# Mutants of an antibody Fv against an FDX-ACB domain

The starting design is an antibody Fv whose loops sit mainly against two helical stretches of its target, the FDX-ACB domain of the chloroplastic phenylalanine--tRNA ligase beta subunit from Gracilaria tenuistipitata var. liui.

Target: SSYPSLTRDISLTVKNSCTISFIKARILSYENNLIESIEVFNYYKDKSINAFYNVGLRIVYRAHNRTLNYSDINRIDQEIDDLLNEYKL

Starting design: VH: QVQLVQSGAEVKKPGASVKVSCKASGYTSTYVALEWVRQAPRQGLEWMGEILLSGGNARLNQKFKDRVTMTRDTSTSTVYMELSSLRSEDTAVYYCARYNGRRGFEYWGQGTLVTVSS VL: DIVMTQTPLSLSVTPGQPASISCRSSQSLLGTSGKNFLYWYLHKPGQPPQLLIYEASNRASGVPDRFSGSGSGTDFTLKISRVEAEDVGVYYCMQSFKSPPTFGGGTKVEIK

Predicted starting complex, target first:
Amino acid sequence: SSYPSLTRDISLTVKNSCTISFIKARILSYENNLIESIEVFNYYKDKSINAFYNVGLRIVYRAHNRTLNYSDINRIDQEIDDLLNEYKL
Amino acid sequence: QVQLVQSGAEVKKPGASVKVSCKASGYTSTYVALEWVRQAPRQGLEWMGEILLSGGNARLNQKFKDRVTMTRDTSTSTVYMELSSLRSEDTAVYYCARYNGRRGFEYWGQGTLVTVSS
Amino acid sequence: DIVMTQTPLSLSVTPGQPASISCRSSQSLLGTSGKNFLYWYLHKPGQPPQLLIYEASNRASGVPDRFSGSGSGTDFTLKISRVEAEDVGVYYCMQSFKSPPTFGGGTKVEIK
């Protein structure tokens, strides 16, 4: 697409039993017609703590036929945040 | 149309393992999450875990994490749930279901009865 | 785990009469988006469970309009305005707000 993208970054503290790839796939299963990509931009795990890790995810939104603005995706962002609540520590 | 077809009923002895399959069809996305839910006789429904068809990653109910393995075969669009160290209380109908983030467990397989008896 | 409590355990209903089922959660199911992560299922013997209501109040595809869901936070209700013979079975509420997803104990609906 030649139309500009919008990006949103989220940070999560996640139980080790849940993988990053699982979280990405769950977001895409919820809404994938505006989500172009989900990128890991940060990862941190304290060696002394085996229960969880921290991850930063960048969600890239793009439409194939128009320019998006933040109001176009604001409700979707809120719903994704609520969906991800299940995986947070 | 989404369809989930499960393997047939099984009879097992305590201490054995069972592997139930669920073949998914009628979907276009590789980001399908499949759930396993069981119901013991005269009991309610209990979520066991979920697996992603595309990556094969699983998320398991803590109650079962030491006894359950979930795997997938993308070439046949089939997921598997294997429960080990079977006990009589594992006698149940085991369902696979497709998760939709807005609609929860929207599509269900026909169920697989697993009977554990001496 | 979030505990889901259903009442009553069973209902015996004259055909054509209304029925009402209560579901209470031990924690709020209301997300910051304003949606409740609460679902209703009907489980008939010999069939897999069927989704009736998602997000507390939305009917799933093909579900008759005599079924309605309401409530928010911790208290939810499923209503059947006119019970028909095909509505017999066990109704379950389920939450997907916190892992693990959990179900209520079920409400058996029978025809008198």

Numbering is sequential along each chain. The heavy chain covers the helix bearing target F22 and R26: heavy L52 rests on F22, and heavy E35 and E50 form salt bridges with R26. Heavy R59 reaches target E86 on the other helix, where light T32 and S33 hydrogen-bond to target D82.

All structures and verdicts on binding here are computed predictions, and none is measured. Each mutant is built on and compared with the baseline, the best design so far.

## Heavy R to M at position 59

What happens when methionine replaces this CDR-H2 arginine?

The mutant ranks lower, and the baseline stays. Heavy R59 lies against target F22 and Y87 and forms a salt bridge with target E86, though it is also near the like charge of target R26. The mutant cannot be placed reliably on the target. Losing the salt bridge probably costs more than removing the repulsion saves.

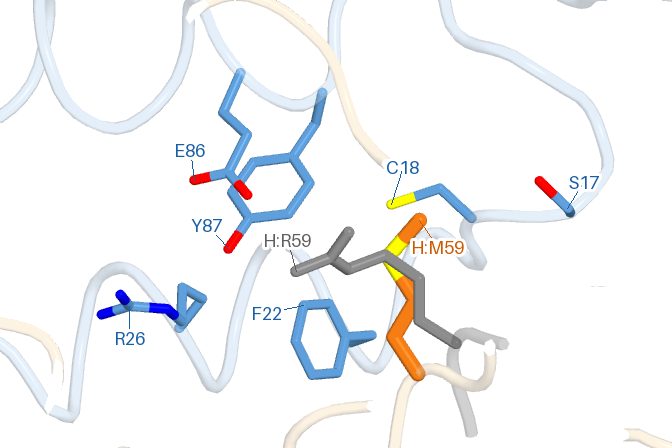
Heavy R to M at position 59, with the old side chain gray, the new one orange, and target residues including F22, R26, E86 and Y87 blue. Throughout, dashed lines are the polar contacts of just the one model drawn; the text counts only contacts that most of the models share.

## Light F to Y at position 37 and F to W at position 97

How does the design fare with tyrosine and tryptophan in place of these phenylalanines?

The pair is computed to be favorable and enters the baseline. Light Y37 still leans on target D82 and adds a hydrogen bond to it. Light F97 touches target N85, whereas the larger W97 spans both N85 and D82. Elsewhere, heavy Y31 loses contact with target S29. This mutant alone cannot show which mutation helps.

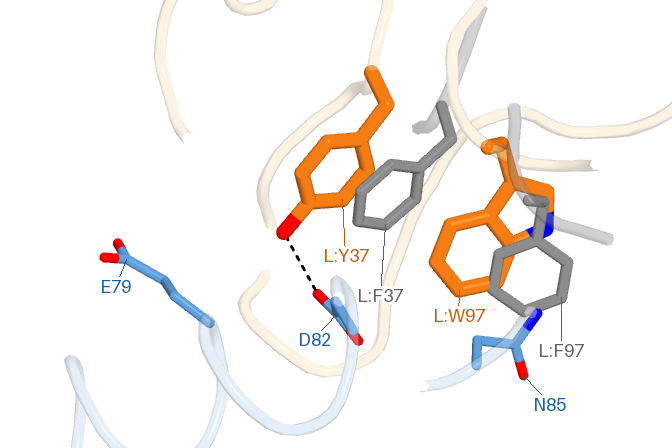
Light F to Y at position 37 and F to W at position 97, beside target E79, D82 and N85.

## Heavy R to K at position 103

Does it matter which positive side chain occupies this CDR-H3 site?

The ranking is about level, so arginine stays. Heavy R103 forms a salt bridge with target E31, which the shorter lysine only grazes. Meanwhile, light W97 gains a backbone hydrogen bond with target N85. Either that compensates, or the salt bridge contributes little.

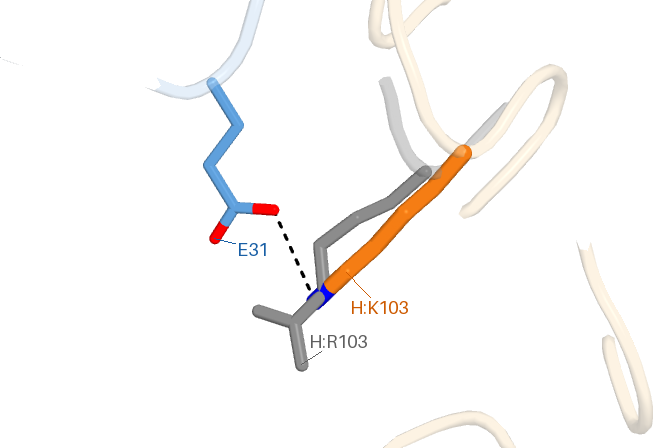
Heavy R to K at position 103, beside target E31.

## Light G to R at position 31 and S to T at position 33

What comes of enlarging these CDR-L1 residues together?

The result is far inferior by the score, and neither mutation is kept. Light G31 only brushes target D82, but light S33 hydrogen-bonds to it through backbone and side chain while resting against target Q78 and E79. The mutant has no dependable predicted placement. Added bulk may disturb this closely fitted loop, through either mutation or both.

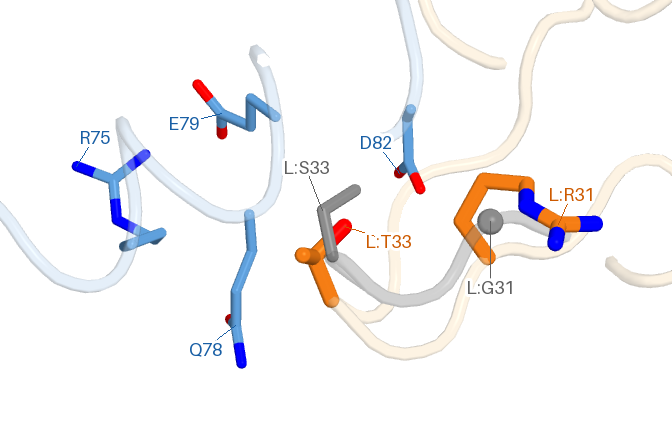
Light G to R at position 31 and S to T at position 33, laid onto the baseline's pose near target R75, Q78, E79 and D82.

## Heavy R to S at position 102 and light S to R at position 33

What if CDR-H3 gives up an arginine and CDR-L1 acquires one?

This mutant ranks far lower and is set aside. In the baseline, heavy R102 lies against target Y30 and E31, and light S33 bonds to target D82. The new complex is too uncertain to read. Arginine plausibly cannot reproduce serine's close fit at light 33, but the heavy mutation may also contribute.

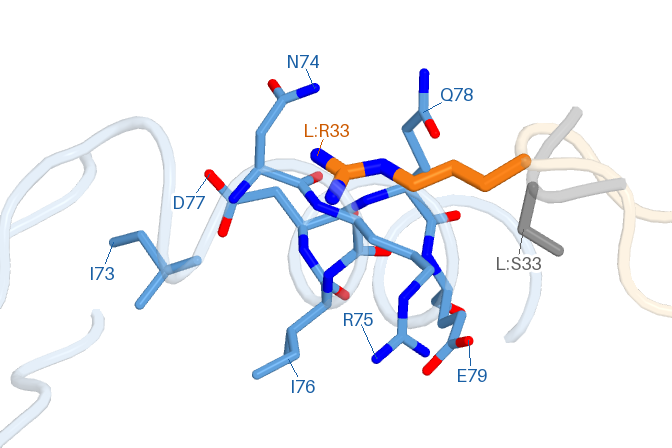
Light S to R at position 33, laid onto the baseline's pose beside target I73 through E79.

## Heavy G to R at position 101

How does arginine compare with glycine at this point in CDR-H3?

It is computed to be unfavorable, so glycine remains. Heavy G101 hydrogen-bonds through its backbone to target S29. Arginine instead reaches the other target helix, bonding to the backbone of D82, touching L83 and pairing with E86. Light W97 also gains a backbone hydrogen bond with target N85. These gains do not explain the drop, which may reflect loop strain or the lost S29 bonds.

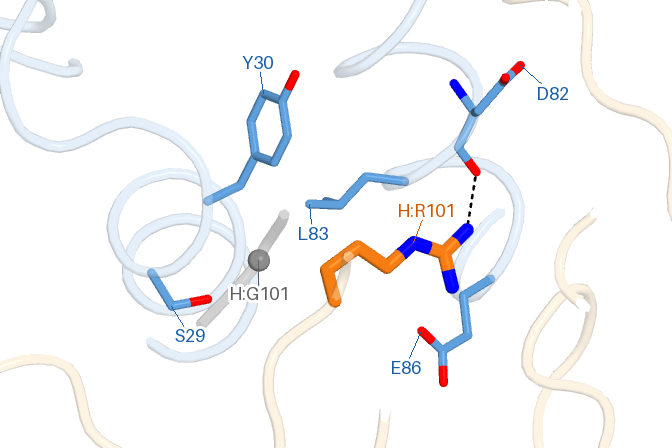
Heavy G to R at position 101, among target S29, Y30, D82, L83 and E86.

## Light G to S at position 31

What does a serine do here on its own?

It ranks far lower and is not carried forward. Light G31 has only glancing contact with target D82, and the mutant yields no trustworthy pose. Since both mutants that replace this glycine fare badly, the loop probably needs its backbone freedom or its small size.

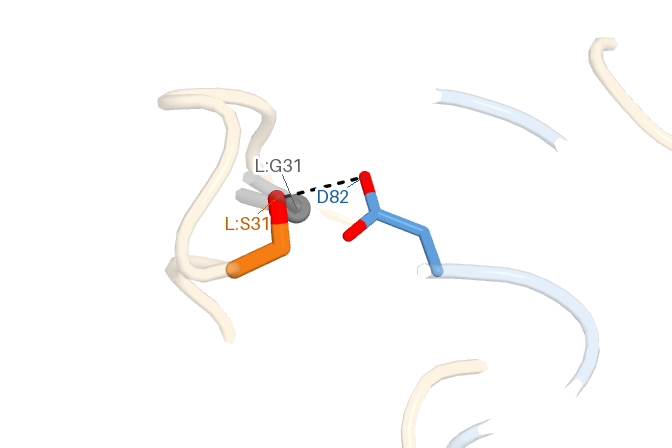
Light G to S at position 31, beside target D82.

## Heavy Y to H at position 99

What is the effect of a smaller ring in CDR-H3?

The mutation is computed to be roughly neutral, and tyrosine stays. Heavy Y99 contacts target R26 and S29, while histidine keeps only R26. Light W97 again picks up its backbone bond with target N85. Either ring seems adequate against target R26.

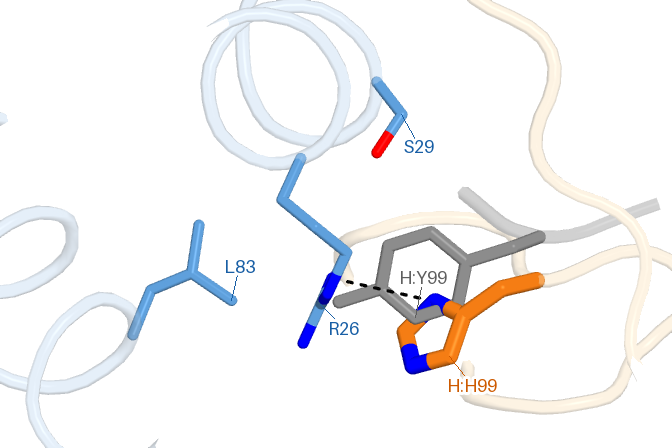
Heavy Y to H at position 99, near target R26, S29 and L83.

## Heavy G to D at position 55

What follows when this CDR-H2 glycine becomes aspartate?

The mutant is superior by the score and becomes the baseline. Glycine makes no lasting contact, whereas heavy D55 hydrogen-bonds to target S21. Other gains link heavy N57 to target S21, heavy R59 to target C18, and light W97 to target N85. A carboxylate is a good acceptor for a serine hydroxyl and may help settle the whole loop.

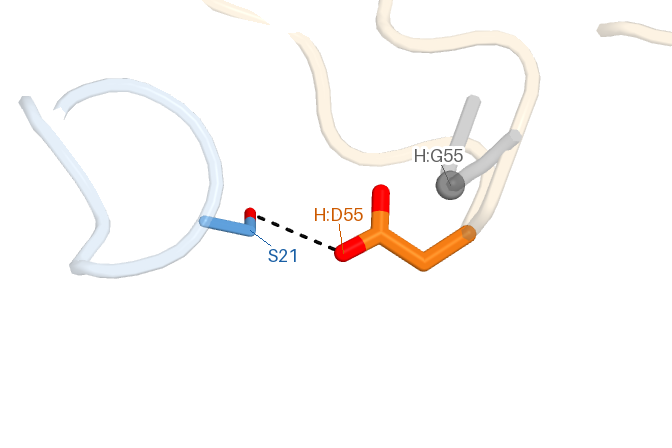
Heavy G to D at position 55, beside target S21.

## Light W to Q at position 97

How does glutamine perform in place of the CDR-L3 tryptophan?

It ranks lower, and tryptophan is retained. Light W97 covers target D82 and N85 and makes a backbone hydrogen bond with N85. Glutamine scarcely reaches N85, which suggests that this patch prefers a broad ring to a flexible polar chain.

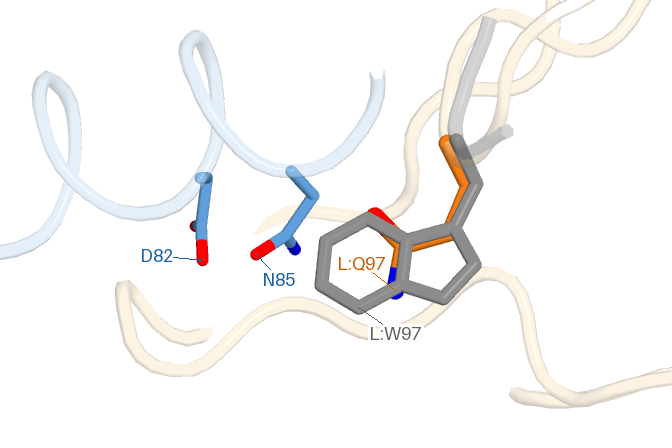
Light W to Q at position 97, beside target D82 and N85.

## Light Y to F at position 37

What happens when this position returns to its starting residue?

The reversal is computed to be favorable and joins the baseline. Light F37 gives up tyrosine's hydrogen bond to target D82 but nestles against both D82 and L83. Heavy G101 also gains a bond between its backbone and that of target S29. Nonpolar contact may suit this spot better than a hydroxyl that must shed water. By inference, the earlier paired gain comes from light W97.

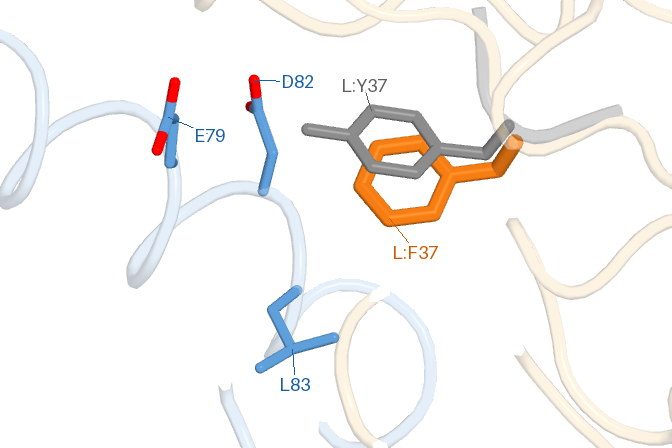
Light Y to F at position 37, near target E79, D82 and L83.

## Light S to K at position 96

What does a positive charge do at this CDR-L3 site?

The ranking is essentially unchanged, and the baseline stands. Light S96 hardly meets target E86, while lysine forms a salt bridge with it but approaches the positive target R26. Heavy E35 gains a salt bridge with target R26, and heavy R102 bonds to target E31 and the Y30 backbone. However, heavy R103 loses its bridge to target E31, and heavy G101 its backbone bond with target S29. The gains and losses appear to cancel.

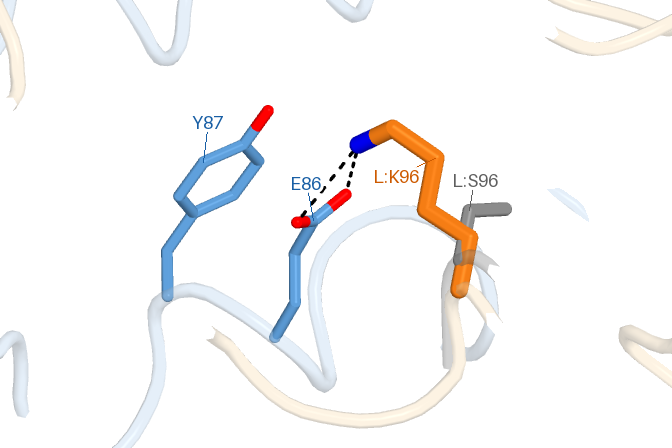
Light S to K at position 96, beside target E86 and Y87.

## Light T to I at position 32

How does CDR-L1 respond when this threonine becomes nonpolar?

The mutant is about equal by the score, so threonine stays. Isoleucine loses the side-chain hydrogen bond to target D82, keeps the backbone one, and adds contact with target Q78 and D81. That extra packing may make up for the missing hydroxyl.

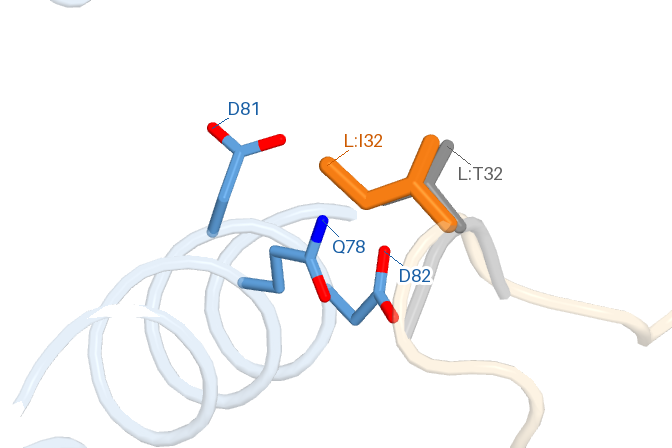
Light T to I at position 32, near target Q78, D81 and D82.

## Heavy L to F at position 52

What if an aromatic ring replaces this CDR-H2 leucine?

The change is computed to be strongly unfavorable, and leucine remains. Heavy L52 fits against target S21 and F22, whereas phenylalanine shifts to F22, A25 and R26. Heavy Y31 gains contact with target S29, and heavy G101 loses its backbone bond there. The contacts alone do not explain so large a drop, though the ring may crowd the helix.

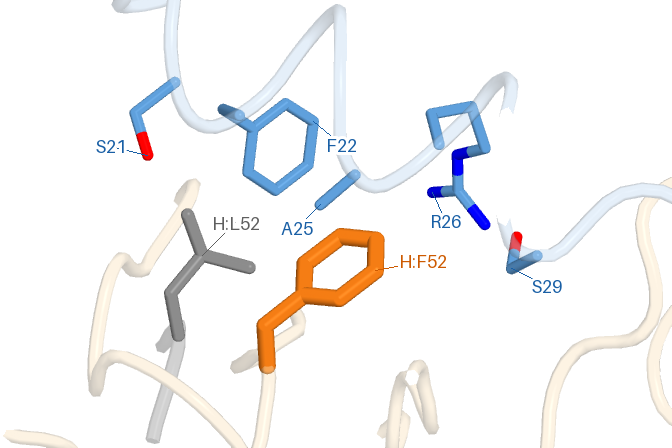
Heavy L to F at position 52, among target S21, F22, A25, R26 and S29.

## Heavy E to D at position 106 and light S to L at position 96

What results from a shorter acid in CDR-H3 together with leucine in CDR-L3?

The mutant ranks higher, and both mutations are kept. Neither acid at heavy 106 makes sustained contact with the target, and light L96, like serine, only skims target E86. Elsewhere, heavy Y99 gains a hydrogen bond to target R26 and contact with target S29, while heavy G101 loses its backbone bond with S29. The benefit may come from an indirect adjustment of the loops and cannot be assigned to either mutation.

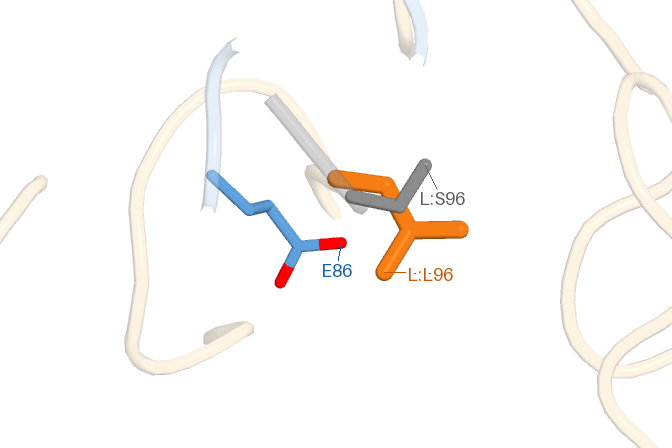
Light S to L at position 96, beside target E86.

## The final design and what the target wants

This last mutant is the best overall and ranks far higher than the start, with a confidently predicted interface. It carries heavy G to D at position 55, heavy E to D at position 106, light S to L at position 96 and light F to W at position 97.

Final design: VH: QVQLVQSGAEVKKPGASVKVSCKASGYTSTYVALEWVRQAPRQGLEWMGEILLSDGNARLNQKFKDRVTMTRDTSTSTVYMELSSLRSEDTAVYYCARYNGRRGFDYWGQGTLVTVSS VL: DIVMTQTPLSLSVTPGQPASISCRSSQSLLGTSGKNFLYWYLHKPGQPPQLLIYEASNRASGVPDRFSGSGSGTDFTLKISRVEAEDVGVYYCMQLWKSPPTFGGGTKVEIK

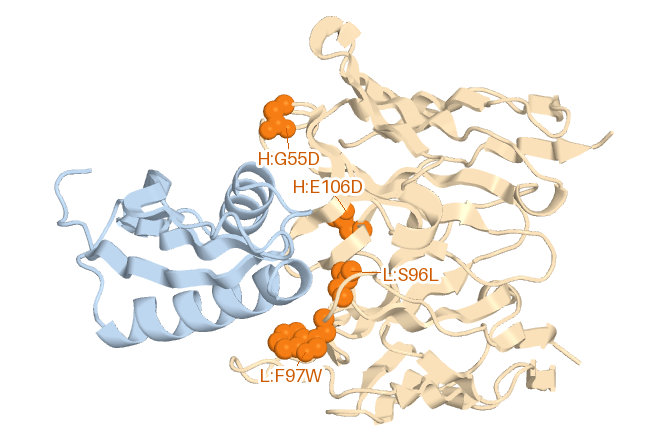
The whole final complex, with the target pale blue, the binder pale orange, and side chains that differ from the start as orange spheres.

Around target S21, F22 and R26, the predictions favor a hydrogen-bond acceptor such as aspartate at heavy 55 and a moderately sized nonpolar residue such as leucine at heavy 52. Heavy E50 and a ring at heavy 99 meet target R26, while arginine at heavy 59 links target F22 with E86.

Around target D82 and N85, they favor glycine at light 31, phenylalanine at light 37 and tryptophan at light 97, with light 32 and S33 supplying hydrogen bonds to D82. Heavy D106 and light L96 are supported only as a pair.

The predictions argue against replacing light G31, putting phenylalanine at heavy 52, methionine at heavy 59 or glutamine at light 97. Enlarging light S33 is suspect, though never tested alone. An added salt bridge to target E86 is no guarantee of better predicted binding: it is neutral with lysine at light 96 and unfavorable with arginine at heavy 101.